Designing a Minibinder Against SoxS

The target is the SoxS protein from Paracoccus.

Target sequence: MFRPALLAAALLAFPAAAEAPVDEGIRLLMLDRAGCIYCAQWKREILPAYARNPDGKAAPLAIVDIDGPFPDGLALDRMPVLTPTFVLLRDGIELGRIEGYAGRDFFWPMIGRLLDQGGVAVPGG

Starting binder sequence: NLKMYLKMFAALMKAWEELADDPGNNELVQEFLDLAQEFIVLAQKAVQEGGEDNLTPEQEAELFRILREMMKKIREMRRERRRRQ

Modelled complex:
């Protein structure tokens, strides 16, 4: 007689960044607006490879409409007024920001400096 | 128009990238990035106010001033690299 084996279902981690709370851990908030030309440029040039970049892995992305509503638990230093704006958060608290986007040769150096100034460790550094 | 200034900016960012790994240039590296941030804020505010083709002479002068300061930082970084070689 064959005994039924009890197979415990493995709990699968949820890798999707959209499910992680914006107010927990290190996050990069990207402030967006419909019709923003430079936001669209950033989405074409950076977004597809963001999670593969070591700096991007250190600060998982969250895209939020600048006109709100904002996720709960954010402590921003000031109202954002320009899109795109990138805000580095630790547990919802702003560590610094970069306003604007002018290509990947601007973006990655500025993100690297922002992470360093915020005291965020980046693997491979 | 703004496209010309953005091309100059992109060329300066490329030159900076070549120089930024030199630890003797750390202060100059940070000063360059401060200027780059200033440039982008001004450029994108100008577009929001009047579009890419409607820069005022004052906006053009200020964009060019920042680019000149960025170029000066590049020349200083290159001079420092040569001094240490």
């Amino acid at each position: 007689m064959f005994r039924p084996a009890l197979l415990a279902a493995a709990l699968l981690a949820f890798p999707a960044a959209a499910e992680a709370p914006v107010d927990e851990g290190i996050r990069l908030l990207m402030l967006d607006r419909a019709g923003c030309i430079y936001c669209a440029q950033w989405k074409r040039e950076i977004l597809p490879a963001y999670a593969r970049n070591p700096d991007g892995k250190a600060a998982p992305l969250a895209i939020v409409d600048i006109d709100g509503p904002f996720p709960d638990g954010l402590a921003l230093d000031r109202m954002p007024v320009l899109t795109p704006t990138f805000v580095l958060l630790r547990d919802g608290i702003e560590l610094g920001r970069i306003e604007g986007y002018a290509g990947r040769d601007f973006f990655w150096p500025m993100i690297g400096r922002l992470l360093d100034q915020g005291g965020v460790a980046v693997p491979g550094g | 128009n703004l496209k010309m200034y953005l091309k100059m900016f992109a060329a300066l960012m490329k030159a900076w990238e070549e120089l930024a790994d030199d630890p003797g240039n750390n202060e100059l590296v940070q000063e360059f990035l401060d200027l780059a941030q200033e440039f982008i804020v001004l450029a994108q505010k100008a577009v929001q106010e009047g579009g890419e083709d409607n820069l005022t002479p004052e906006q053009e002068a200020e964009l060019f001033r920042i680019l000149r300061e960025m170029m000066k930082k590049i020349r200083e970084m290159r001079r420092e690299r040569r001094r240490r070689q």

All structures and effects described here are predictions from a structural model and have not been verified by measurement.

The first trial introduces Q44H in the binder's second helix, and affinity is predicted to increase. Q44 packs against target Y38 and G100 and hydrogen bonds to the backbone of Y101. Histidine preserves these contacts and adds packing against target L82 and Y101, probably because its flat ring covers more of this surface. Q44H is retained in the parent sequence, the best design so far, on which each later trial is built.

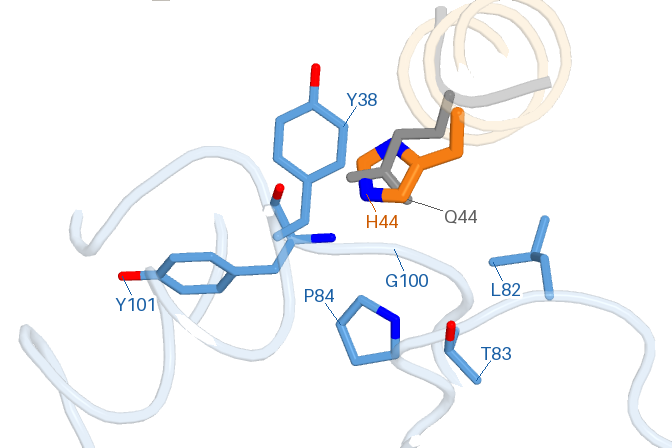
Q44H near target Y38, L82, G100 and Y101, with the old side chain in gray, the new one in orange and target residues in blue. The close-ups each come from a single predicted structure, whose polar contacts are dashed; some don't hold up in repeat predictions, and the text doesn't count them.

I40Q, one helical turn away, appears to impair binding severely in the model. I40 rests on target G100, A102 and F106, whereas the glutamine variant has no reliable docked structure. A polar amide is probably ill suited to this nonpolar patch, and I40 stays.

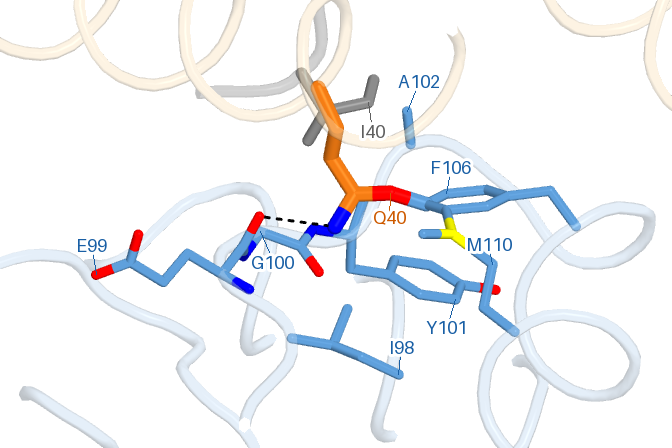
I40Q beside target G100, A102 and F106.

With L6M in the first helix, predicted binding is essentially unaffected. Leucine only grazes target Y38, and methionine finds no lasting contact. Nearby contacts are exchanged: binder F9 loses target F106, for example, while binder A10 gains it. The replacement is not kept.

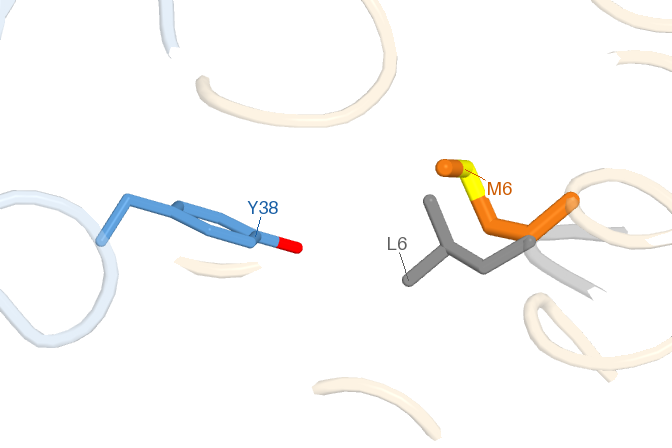
L6M and target Y38.

The H44V variant has about the same predicted affinity as its parent. Valine still packs against target Y38 and L82 but gives up G100 and Y101, including the backbone hydrogen bond. New packing of binder I40 on target Y101 and binder V41 on target E99 may compensate. The hydrogen bond thus seems dispensable, although H44 remains in the parent sequence.

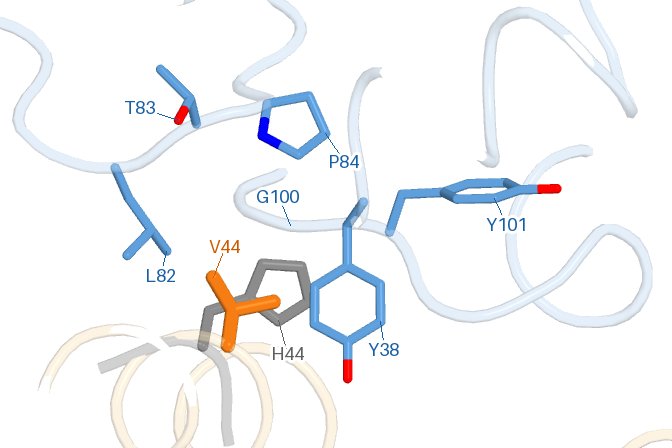
H44V near target Y38, L82, G100 and Y101.

When the binder is modified by H44P, its predicted affinity falls sharply. No dependable complex emerges to replace the one in which histidine touches target Y38, L82, G100 and Y101. Proline lacks a backbone amide hydrogen and probably distorts the second helix, so H44 is kept.

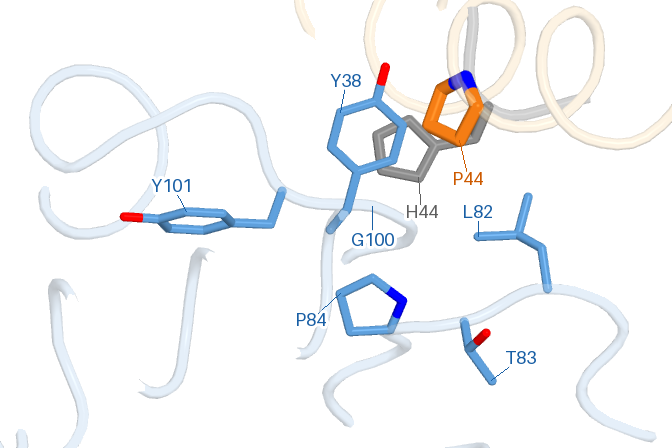
H44P laid onto the earlier design's pose, near target Y38, L82 and Y101.

In the event of Q37R, affinity is expected to drop steeply. Q37 hydrogen bonds to the backbone of target E99 and packs against M110, but the arginine variant cannot be placed with confidence. Its longer, charged side chain may fit poorly against the target's strand, and it is discarded.

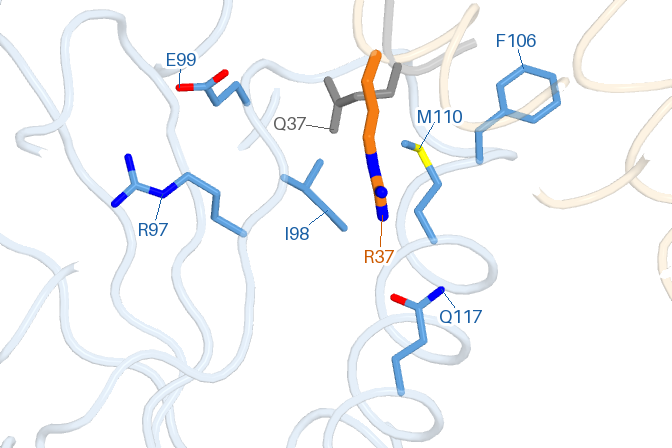
Q37R among target R97, E99 and M110.

L2F/L33E/A36L/E52D appears to weaken modelled binding greatly. In the parent, L2 brushes target Y38, L33 packs on M110 and R113, A36 sits against F106, and E52 hydrogen bonds to Y38. The variant has no trustworthy pose and is dropped. A charge at position 33 or crowding at 36 could be responsible, but the replacements cannot be judged separately.

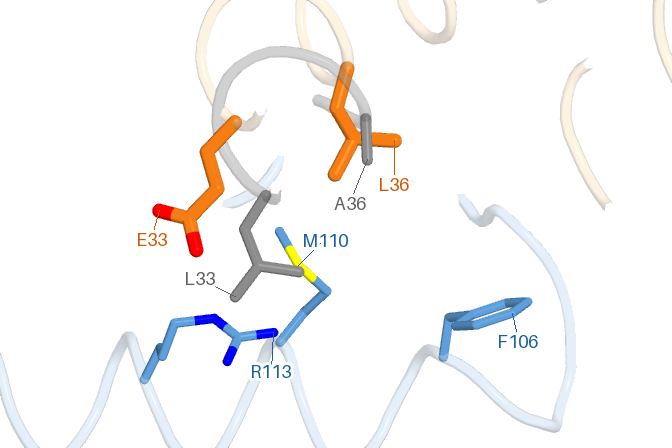
L33E and A36L with target F106, M110 and R113.

In the presence of I40V, predicted binding is greatly enhanced. Valine keeps the contacts with target G100, A102 and F106 and also reaches Y101. It remains nonpolar while being one carbon smaller, which may let the helix settle more snugly against the target's loop. I40V joins the parent sequence.

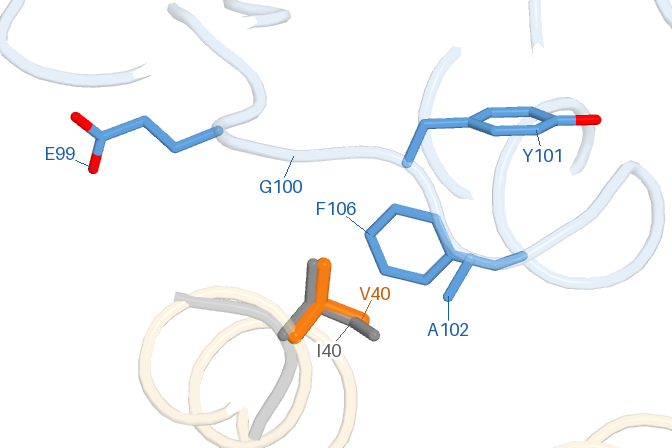
I40V against target G100, Y101, A102 and F106.

The Q30N variant is predicted to match its parent in affinity. Q30 hydrogen bonds to target R113 through both backbone and side chain, and the shorter asparagine keeps only the backbone bond. The side-chain bond evidently contributes little. Q30 is left in place.

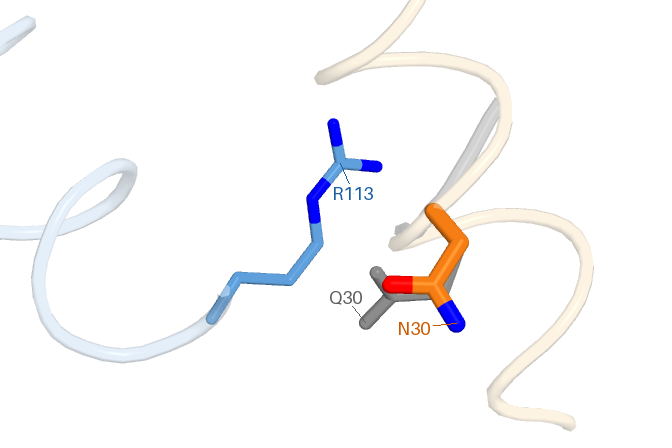
Q30N beside target R113.

With L6M/E17A/A20K/V47A, the binder's computed affinity rises. M6 now packs on target A102, and E17A removes a negative charge close to target D105. Position 20 makes no lasting contact before or after, A47 touches target Y38 as valine did, and binder V40 loses target Y101. Relief of charge repulsion is a plausible explanation, especially as L6M alone was neutral in an earlier parent, but no single replacement can be credited. All four are carried forward.

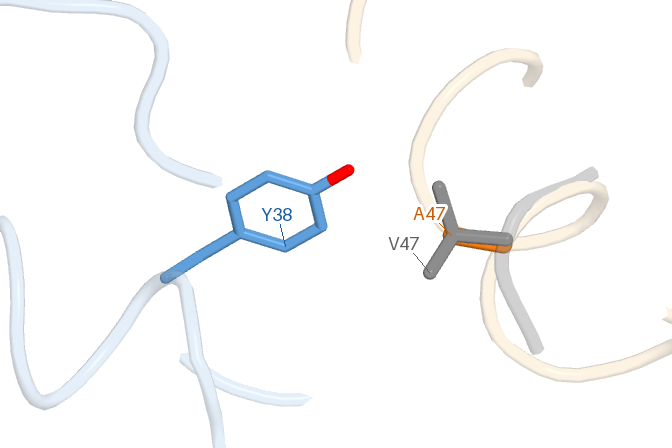
V47A beside target Y38.

Given F9R, affinity will probably decrease substantially. F9 packs against target A102 and F106, whereas arginine holds no stable contact. Binder M6 also loses target A102, and although binder W16 gains target D105 and F106, this apparently cannot make up for the missing aromatic ring. F9 stays.

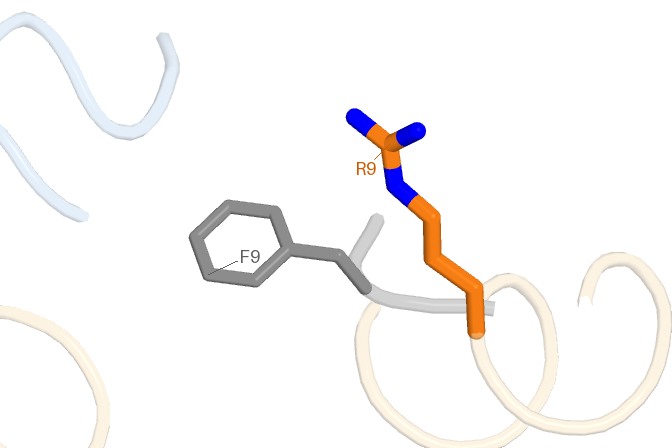
F9R, with the old binder laid onto the new pose and no target residue close enough to be drawn.

F9M/Q30I/L33N/A36L appears in the model to impair binding heavily. No credible complex is obtained, and the set is rejected. It alters the residues that pack on target A102, F106 and M110 and removes a side chain that hydrogen bonds to R113, so the cause cannot be narrowed down.

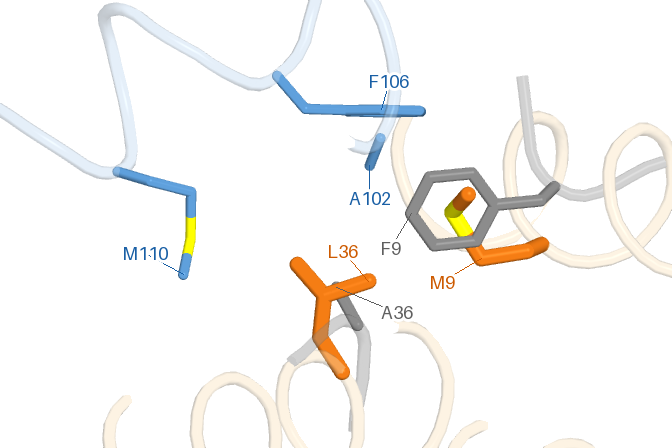
F9M and A36L near target A102, F106 and M110.

In the presence of Q30L/D34R/A36Y/E52L, predicted binding is much diminished, and the variant's position on the target is uncertain. D34R turns a salt bridge with target R113 into a potential repulsion, A36Y puts a large ring where alanine meets target F106, and the leucine side chains cannot hydrogen bond to target R113 or Y38. Any of these may contribute, and none is kept.

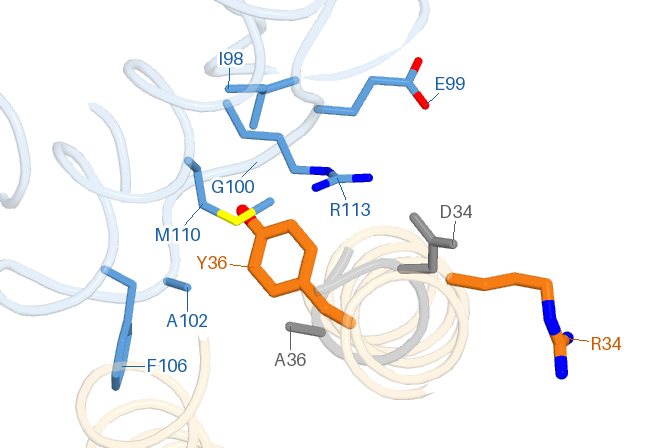
A36Y and D34R with target F106, M110 and R113.

The V40W variant shows a large loss of predicted affinity. Tryptophan gains target Y38 and Y101, including a hydrogen bond to the Y101 backbone, but leaves F106. Binder M6, M13 and A47 lose target A102, D105 and Y38, respectively. The bulky ring probably displaces its neighbors, showing that new contacts at one position need not improve the whole interface. V40 stays.

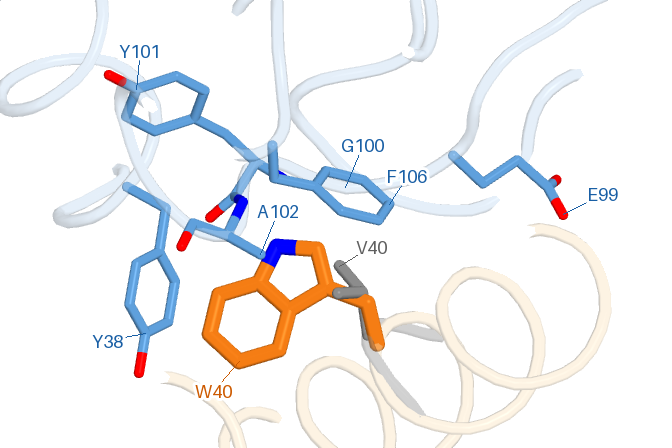
V40W among target Y38, G100, Y101, A102 and F106.

Modifying the binder with Q37Y/V40I/Q48L/E52L lowers predicted affinity considerably. Y37 keeps glutamine's contacts and adds a hydrogen bond to the backbone of target R97 and packing on I98 and E99. I40 touches the same residues as valine, position 48 remains peripheral, and L52 trades the hydrogen bond to target Y38 for packing on target I37. These contacts do not explain the loss, but V40I reverses a strongly favorable replacement and is a likely contributor. The parent is unchanged.

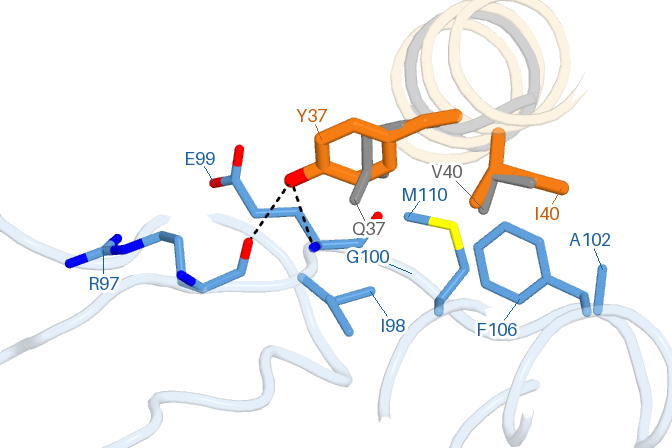
Q37Y and V40I near target R97, E99, F106 and M110.

In the event of Q48G, predicted affinity stays about level. Glutamine only skims target V81 and L82, and glycine skims Y38. Binder A47 and E52 lose target Y38, while binder E49 forms a salt bridge with target R33 and packs on C36. This edge of the interface seems able to rearrange at little cost. Q48 is kept.

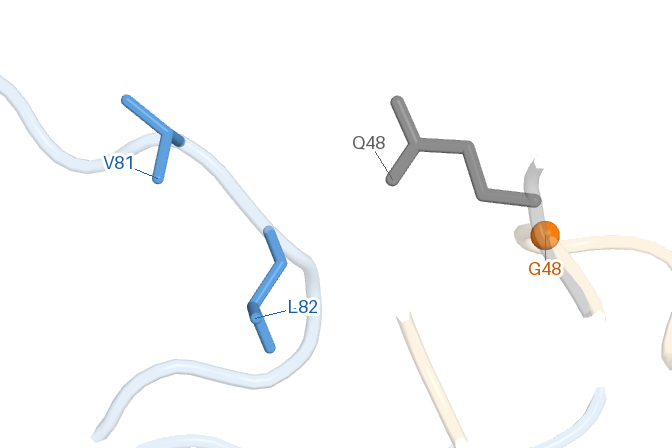
Q48G near target V81 and L82.

F9Y appears to reduce computed binding markedly. Tyrosine still touches target A102, but both it and binder A36 lose target F106. The added hydroxyl may be hard to accommodate in this nonpolar cluster, so phenylalanine remains.

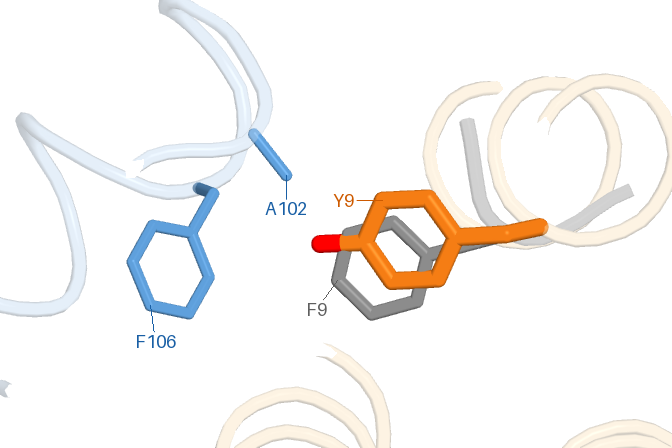
F9Y with target A102 and F106.

In the presence of L2I, modelled binding appears unaffected. Both side chains lie at the fringe of target Y38, where a change in branching probably matters little. L2 stays.

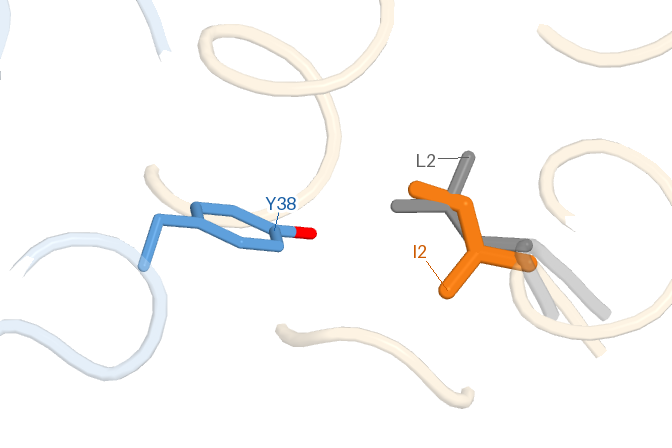
L2I and target Y38.

The Q30R/A36G/Q37E/V40I variant has a much lower predicted affinity. R30 loses the hydrogen bonds to target R113, and G36 nearly loses F106. E37 keeps target M110 and gains a salt bridge with R113 but forfeits the bond to the E99 backbone. I40 keeps valine's contacts, yet again undoes the favorable shortening. The individual effects cannot be separated, and the set is not adopted.

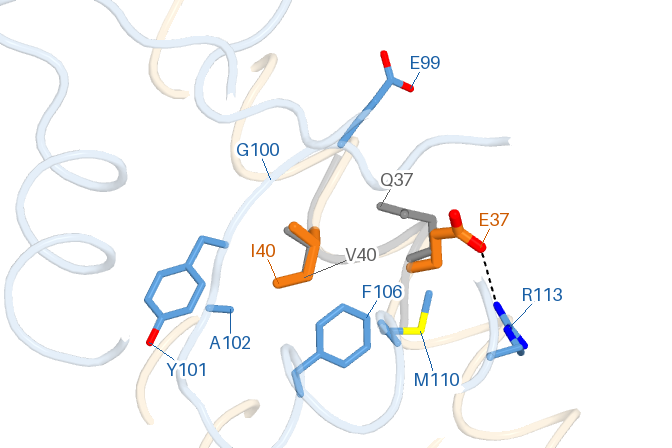
V40I and Q37E near target E99, F106, M110 and R113.

The best design overall therefore carries L6M/E17A/A20K/I40V/Q44H/V47A, and it is predicted to bind far better than the starting design, with a confidently modelled interface.

Final binder sequence: NLKMYMKMFAALMKAWAELKDDPGNNELVQEFLDLAQEFVVLAHKAAQEGGEDNLTPEQEAELFRILREMMKKIREMRRERRRRQ

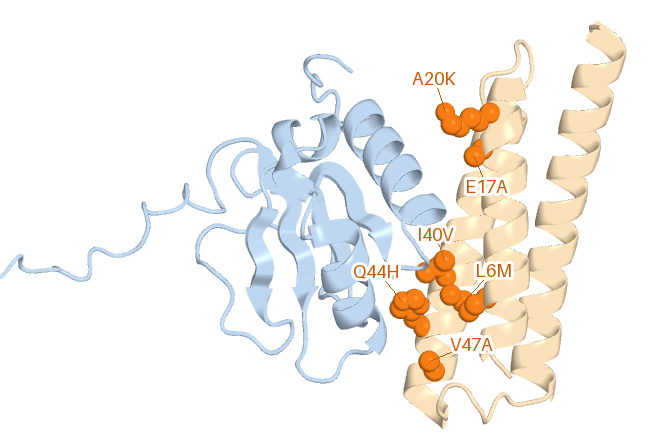
The final complex, with the target in pale blue, the binder in pale orange and side chains that differ from the start as orange spheres.

The predictions favor a binder that fits closely over target G100, A102 and F106. Binder position 40 does best with a small nonpolar side chain: valine outperforms isoleucine, while glutamine and tryptophan are strongly disfavored. Position 9 favors phenylalanine over both tyrosine and arginine. Position 44, facing target Y38 and L82, accepts histidine or valine but not proline, and position 37 prefers glutamine to arginine beside the target E99 backbone.

With less certainty, since the evidence comes from combined replacements, the predictions favor alanine at binder position 36 against target F106, leucine at 33 against M110, aspartate at 34 opposite R113, and no negative charge at 17 near D105. Binder positions 2, 6, 30 and 48 tolerate the single replacements tried. The main things to avoid are added bulk, polarity or charge over the target's nonpolar patch, and a break in the binder's second helix.